# Mutating a minibinder against a DUF992 protein

The target was a DUF992 domain-containing protein from Paracoccaceae: MRTAPLCAALVACAGTPALSQALRDCNTFEANARNTYPPYEQTIRSYANGAIRVIALDTSEPACCSFHVMVTHPSADGLYADCTLISADGSLGFGTLFMDRIGASYESATGLTVTLPVGHWDEAAGRMREAPLVFTVNQATGTVTLAGAAPGPATK

The starting binder had 86 residues: MAERIRRGNYEGVFRDEEGREYVVRIKSYYRVGDVEILNVEVEGEKMELRVWSPRESKPPQKVILKSPKGDIKLKLVKRPRYLPPQ

Predicted structure:
């Protein structure tokens, strides 16, 4: 008499990797108009009738990891524009941004969700890896949130 | 089109095809199209590093160190980080 172990019921969700992408304050060197780059119709995208902008930035640091994403959006009270900077890992830039493949969708309960394929430098593996950057802008709360982010405060 | 030269003090690590690592100190650099031209010091000698890194394509892994003894193909190991002066 043998009981078969039933191990097939557990589907491990092959993880959406939780990247250490960081939300940062725009009062930084990276979040500066001098770091925008052409073609601007591709690297600067507008949503919500211009209320939300997604702006690719290149600090032009040498060799690797100089790309960041700036998001401008209404403040929670709607009186001013706020700004959120997104970096690859802490203050590290992305290795590249695939702005030609950016996508967005809107849901009234949660806001505008943007999906942007990015390259990030995996220093332990010594290679560039592609992963999605996914974030949501909620105009009612004036917040940007990252999909799969570890618990931690958004900038501001 | 060549962009304006930038000055800095960055240090990164690159590796050749034989596994030798090079600590590369970047003193200045500029970009021409998809190529970065870096004025570097390696073991105290001035050299030039060329990095092919298109903004809109796959990660830039073609790196050539132009040394007095000829060109050496390198691969990035540790990204350049700014070294504070002083």
């Amino acid at each position: 008499m043998r009981t078969a172990p039933l191990c097939a019921a557990l589907v491990a969700c092959a993880g959406t990797p939780a990247l250490s992408q960081a939300l940062r304050d725009c009062n930084t060197f990276e979040a500066n108009a001098r770091n925008t780059y052409p073609p601007y119709e591709q690297t600067i995208r507008s949503y919500a009738n211009g209320a939300i902008r997604v702006i690719a930035l290149d600090t032009s640091e040498p060799a690797c990891c100089s790309f960041h994403v700036m998001v401008t959006h209404p403040s929670a009270d709607g009186l001013y524009a706020d700004c959120t900077l997104i970096s690859a890992d802490g203050s590290l830039g992305f290795g590249t941004l695939f702005m030609d493949r950016i996508g967005a969708s809107y849901e009234s309960a949660t806001g505008l969700t943007v999906t942007l394929p990015v390259g990030h430098w995996d220093e332990a593996a010594g290679r560039m890896r592609e992963a999605p950057l996914v974030f949501t802008v909620n105009q009612a709360t004036g917040t940007v949130t990252l999909a799969g982010a570890a618990p931690g405060p958004a900038t501001k | 089109m060549a962009e304006r030269i930038r000055r800095g003090n960055y240090e990164g690590v690159f590796r050749d095809e034989e596994g030798r690592e090079y600590v590369v100190r970047i003193k200045s650099y500029y970009r021409v199209g998809d190529v970065e031209i870096l004025n570097v010091e390696v073991e105290g000698e001035k050299m030039e590093l060329r990095v092919w890194s298109p903004r809109e394509s796959k990660p830039p892994q073609k790196v050539i160190l132009k040394s007095p003894k000829g060109d050496i193909k390198l691969k990035l190991v540790k990204r350049p980080r700014y070294l504070p002066p002083q």

The site centred on a target loop running through S60, E61, P62, A63, C64 and C65. Nearby, the target offered hydrophobic side chains (F67, L92, W121, M128) and acidic ones (D58, D89, E123).

All structures and outcomes here were computed rather than measured. Each variant was built on and compared with the baseline, meaning the best design up to that point. Mutations always refer to the binder.

## E36->H/K58->V

Binder E36, on strand 3, hydrogen-bonded to the backbone of target A63, while loop residue K58 only grazed target F98. The variant was far less likely to bind, by the model. It found no reliable placement, leaving no contacts to show which mutation was responsible.

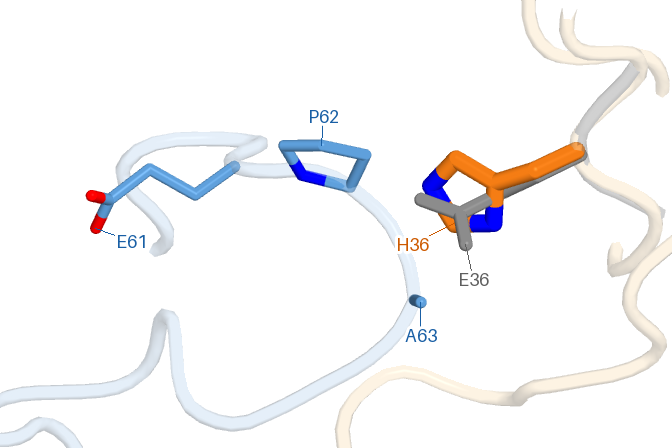
E36->H overlaid on the baseline pose, with the old side chain gray, the new one orange, and target E61, P62 and A63 blue. Dashes in these pictures mark polar contacts in a single prediction; only those that persist from model to model count as bonds in the text.

## E36->Q/P80->A

E36, the partner of target A63, became a neutral amide, and alanine replaced a loop proline resting on target P62 and A63. Predicted binding was weaker. Q36 bonded to the backbone of target S60, E61 and A63, but A80 made little contact and binder Y29 lost its bond to target S60. Lost proline packing may have outweighed the new bonds.

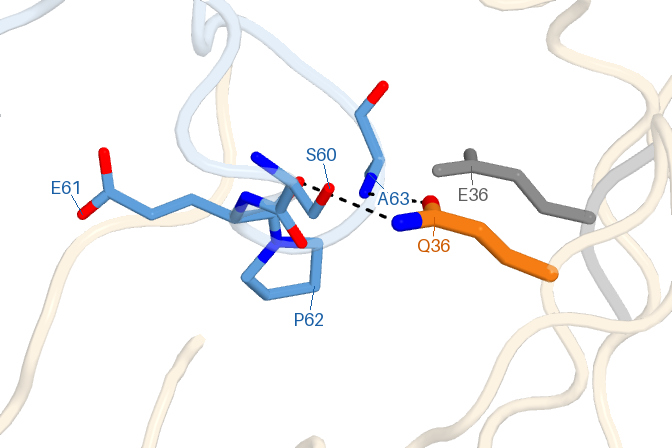
E36->Q beside target S60, E61, P62 and A63.

## I26->T/R79->K

Binder I26, on strand 2, touched target P62, and loop residue R79 lay against target C64, C65 and L92. Predicted binding was about the same, so the baseline stayed. T26 lost steady contact, while K79 still reached target C65 and L92, suggesting that the isoleucine's contact was dispensable.

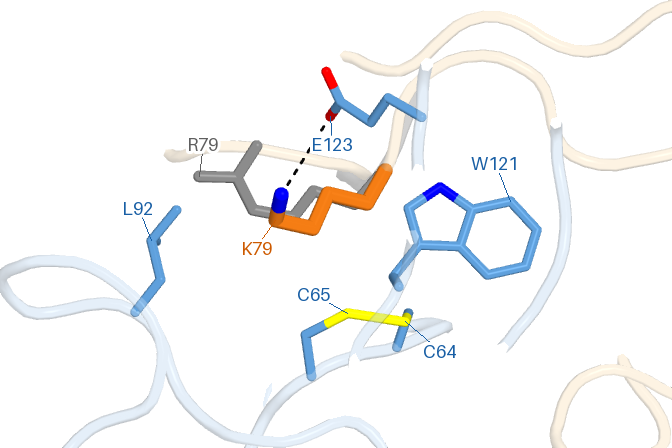
R79->K with target C64, C65, L92, W121 and E123.

## E36->V/K78->Y

Valine replaced the glutamate bonded to target A63, and tyrosine replaced a strand 7 lysine lying against target E123. This pair was predicted to bind far worse, and no dependable complex emerged. Valine's side chain cannot hydrogen-bond, a plausible cause, though removing a positive charge beside target E123 may also have mattered.

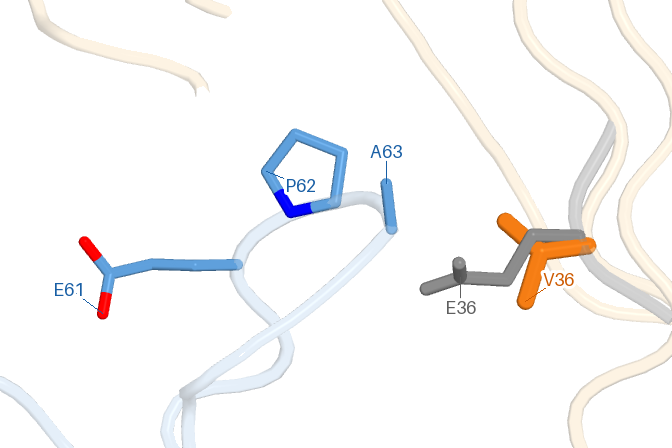
E36->V overlaid on the baseline pose near target E61, P62 and A63.

## L76->I/R79->K

Binder L76, on strand 7, sat against target C64 and W121, near R79's contacts with target C65 and L92. The model rated this variant far less likely to bind and could not place it confidently. Since R79->K had been tolerated earlier, suspicion fell on isoleucine, whose branch next to the backbone may have fitted poorly.

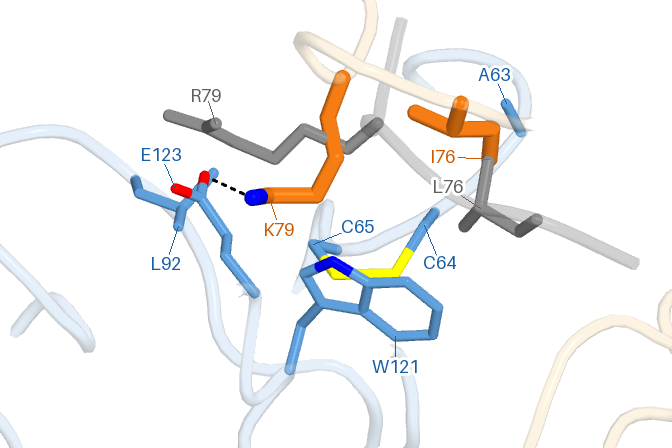
L76->I and R79->K with target A63, C64, C65, L92, W121 and E123.

## Y29->W/P59->V

Binder Y29, on strand 2, bonded to the backbone of target S60 and touched target E61 and P62. Loop residue P59 met target M128. The variant was predicted to bind far more tightly and became the baseline.

W29 kept the bond and the contact with target P62, and V59 still met target M128. The gains lay elsewhere: binder Y10 bonded to target E61, binder S57 bonded to target T96, and binder K58 formed a salt bridge with target D58. Removing proline may have let its loop settle closer, though neither mutation was tested alone.

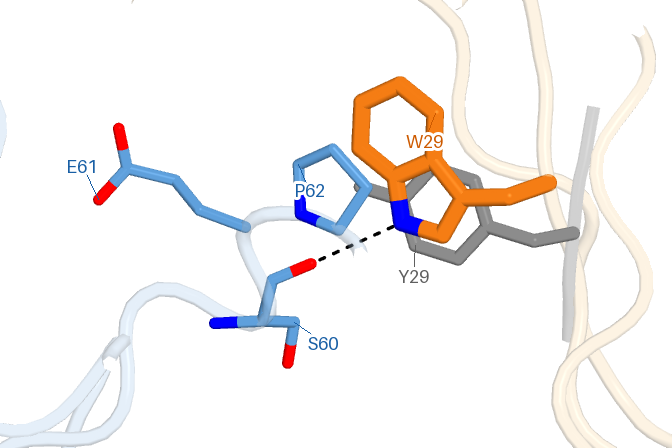
Y29->W beside target S60, E61 and P62.

## W29->Y/E36->V

Both old residues touched target P62, with W29 bonded to target S60 and E36 to target A63. Predicted binding was far weaker. Y29 touched only target P62, and V36 had no lasting contact. Both hydrogen bonds to the target loop's backbone were gone, which probably loosened the hold on it.

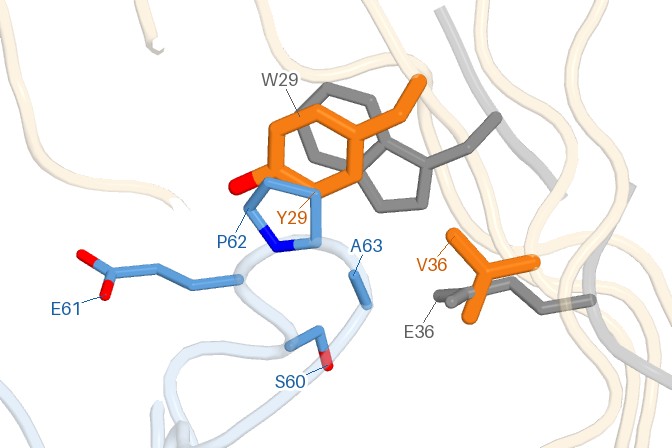
W29->Y and E36->V with target S60, E61, P62 and A63.

## W29->Y/K58->R

The same reversal beside target S60 came with a change to K58, which paired with target D58, touched target C64 and F67, and bonded to target S66 and G95. The variant was predicted to bind worse. R58 retained only target D58 and F67, and binder Y10 and S57 lost their hydrogen bonds. Arginine may have fitted less neatly, or the tryptophan may have been missed.

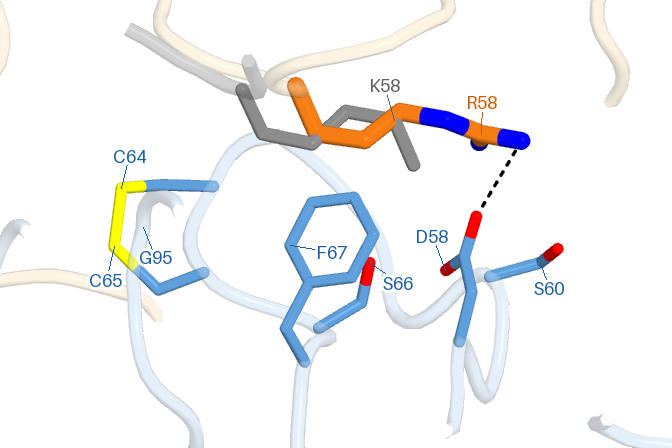
K58->R among target D58, C64, S66, F67 and G95.

## I26->K/R79->E

I26 touched target P62, and R79 by now formed salt bridges with target D89 and E123. By the model, binding became far less likely, with no trustworthy arrangement of the chains. Glutamate between those acids would probably be repelled, and lysine beside the target proline may have added a cost for burying charge.

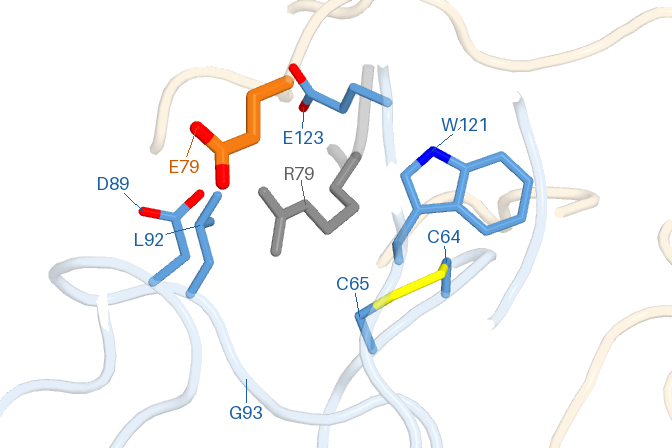
R79->E overlaid on the baseline pose near target C65, D89, L92, W121 and E123.

## R6->N/L76->F

Binder loop residue R6 hydrogen-bonded to target S60, while L76 met target C64 and W121. The variant was predicted to bind more weakly. N6 scarcely reached target S60. F76 kept the leucine's partners, but the binder lost bonds to target G95 and T96. Either the shorter reach or the bulkier ring could have been responsible.

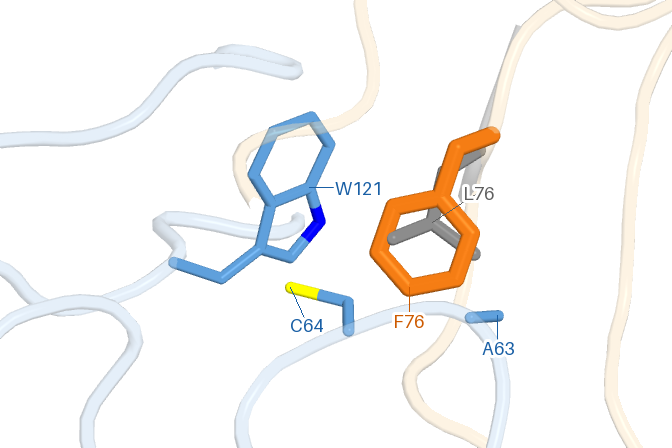
L76->F beside target A63, C64 and W121.

## E36->Y/L76->Y

Tyrosines replaced E36, at target P62 and A63, and L76, at target C64 and W121. Predicted binding was far worse, and the binder had no convincing placement. Two large rings may have crowded the target loop, though there were no contacts to confirm this.

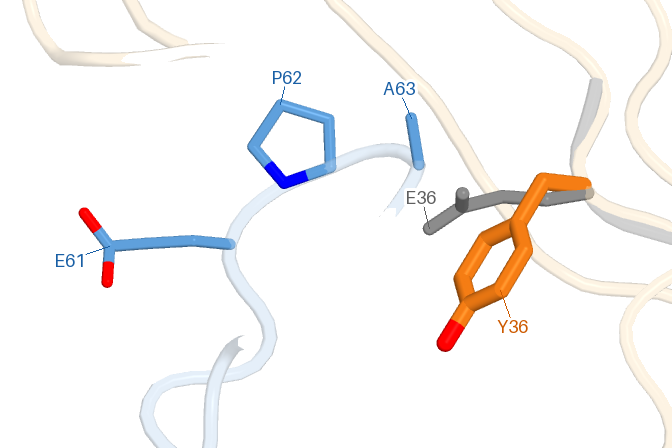
E36->Y overlaid on the baseline pose near target E61, P62 and A63.

## R79->I/Y82->R

Besides pairing with target D89 and E123, R79 lay across target C65, L92 and W121. Binder loop residue Y82 had no stable partner. This variant was predicted to bind better and was carried forward.

I79 kept the hydrophobic contacts and bonded to target E123 through its backbone, while R82 reached target F29. Backbone bonds to target G95 and W121 were lost. Position 79 apparently did not need its salt bridges, although the gain could have come from either mutation.

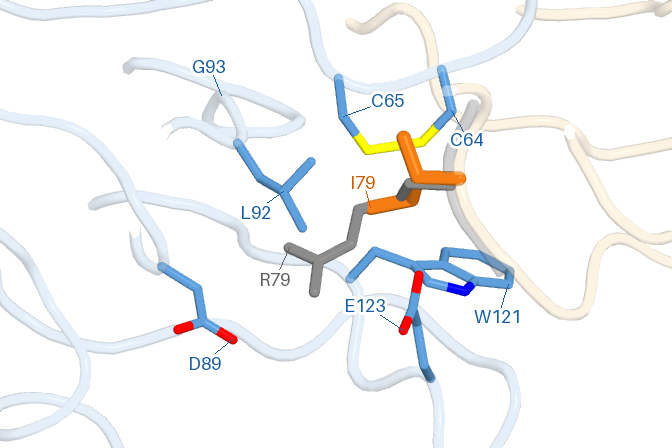
R79->I with target C65, D89, L92, W121 and E123.

## Y10->K/E36->L

Binder Y10, on strand 1, bonded to target E61, E36 bonded to target A63, and both touched target P62. The model made binding far less likely and gave no reliable complex. Losing an aromatic ring and a polar partner for the same loop was probably too much.

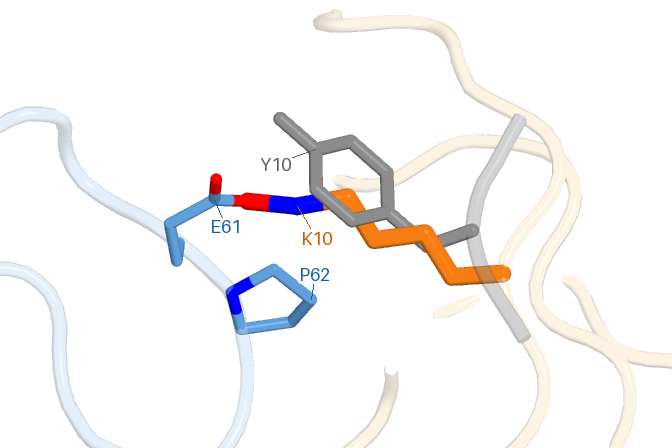
Y10->K beside target E61 and P62.

## I79->P/R82->M

I79 covered target C65, L92 and W121, and R82 touched target F29. The variant was predicted to bind more tightly, making it the new baseline.

P79 added target C64, and M82 stayed on target F29. The backbone bonds to target G95 and W121 returned, and binder R81 switched from target E123 to D89. Proline may have held the loop in a favorable shape, and methionine suits an aromatic neighbour, but their effects were not separated.

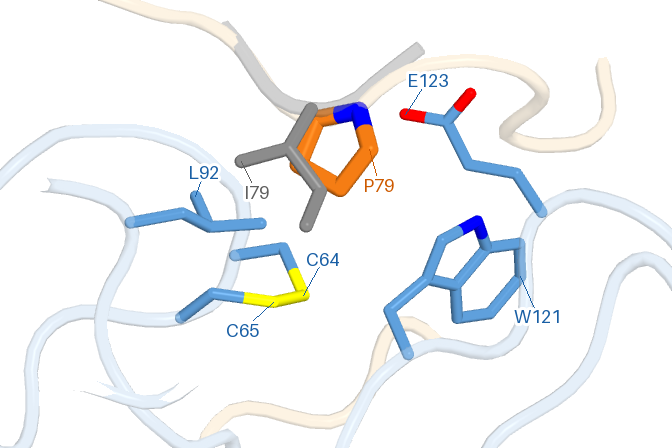
I79->P among target C64, C65, L92, W121 and E123.

## Y10->Q/E56->D

Y10 engaged target E61 and P62, whereas binder loop residue E56 only brushed target F67 and T96. Predicted binding weakened. Q10 kept only target P62, and binder M82 left target F29. D56 remained as peripheral as E56, so losing the tyrosine was the likelier cause.

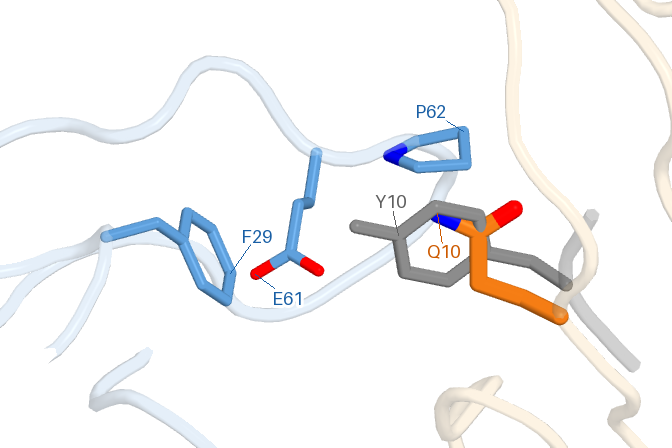
Y10->Q with target F29, E61 and P62.

## P60->A/L76->A

Binder loop residue P60 and binder L76 both touched target C64, and L76 also met target W121. The double alanine was predicted to bind worse. Neither alanine held target C64, and binder V77 lost its backbone bond to target W121. The smaller side chains probably left this patch underfilled.

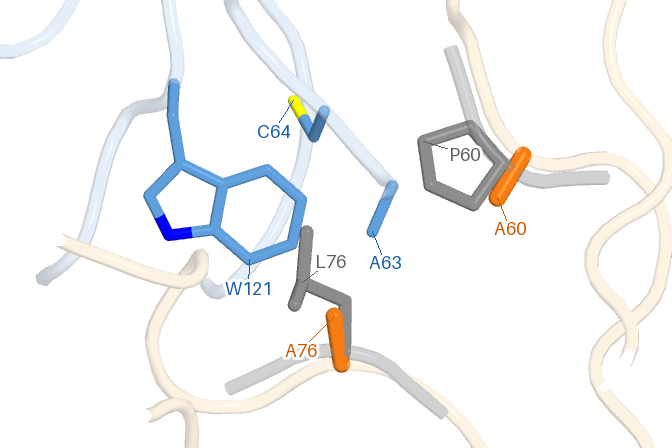
P60->A and L76->A near target A63, C64 and W121.

## R6->K/L76->F

R6 rested on target S60, and L76 on target C64 and W121. The variant was predicted to bind more weakly. Both replacements kept those partners and F76 added target A63, yet contacts with target G95 and E123 disappeared. Both F76 variants lost the bond to target G95, hinting that the ring shifted the binder.

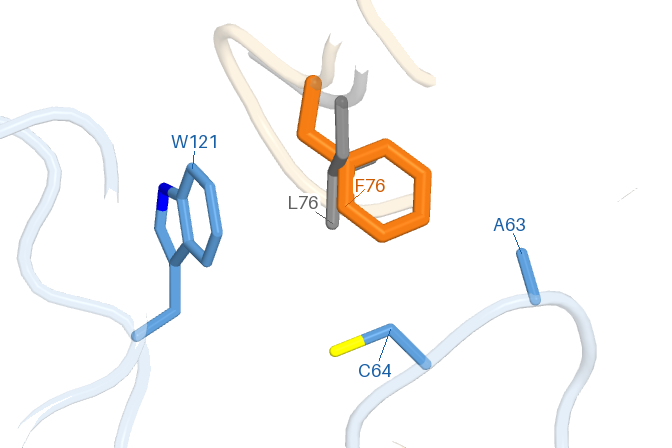
L76->F with target A63, C64 and W121.

## I26->V/K69->D

I26 touched target P62, while binder loop residue K69 made no persistent contact. Predicted binding was essentially unchanged, and the baseline was kept. V26 still reached target P62 and D69 stayed uninvolved, which probably explained the tolerance.

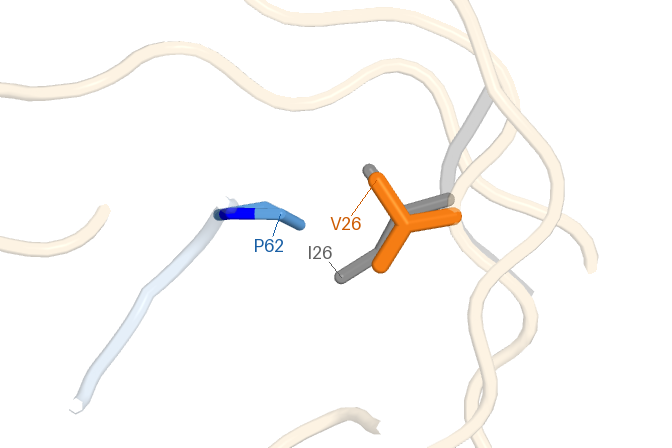
I26->V beside target P62.

## The resulting design

The best design carried Y29->W/P59->V/R79->P/Y82->M and was predicted, with a confident interface, to bind far more tightly than the start.

Its sequence was: MAERIRRGNYEGVFRDEEGREYVVRIKSWYRVGDVEILNVEVEGEKMELRVWSPRESKVPQKVILKSPKGDIKLKLVKPPRMLPPQ

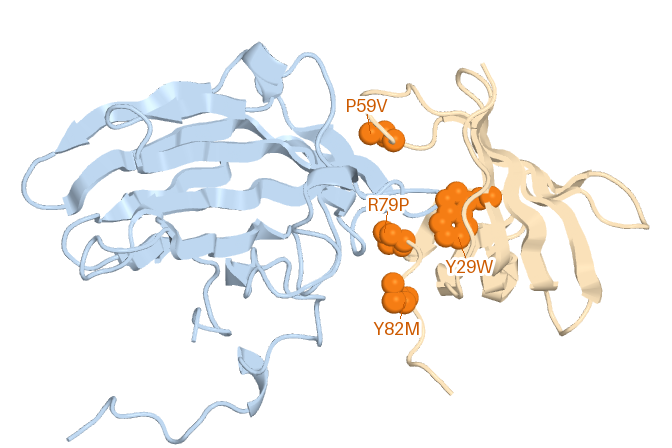
The final complex, with the target pale blue, the binder pale orange, and side chains that differ from the start as orange spheres.

## What this target wants from a binder

The predictions favored surrounding target P62 with side chains that also hydrogen-bond to its loop: aromatic Y10 and W29, and polar E36. Every variant that replaced E36 fared worse, though each carried another mutation. Binder position 26 was more forgiving, accepting valine or threonine.

Around target C64, C65, L92 and W121, the model preferred closely fitting nonpolar residues, namely leucine at 76 and prolines at 60, 79 and 80. It also favored binder K58 opposite target D58, binder V59 on target M128, and binder M82 on target F29.

The predictions argued against hydrophobic or aromatic residues at binder position 36, against giving up the ring at 10, and against shrinking, enlarging or rebranching L76. They also disfavored an acid at 79, close to target D89 and E123, at least when paired with lysine at 26.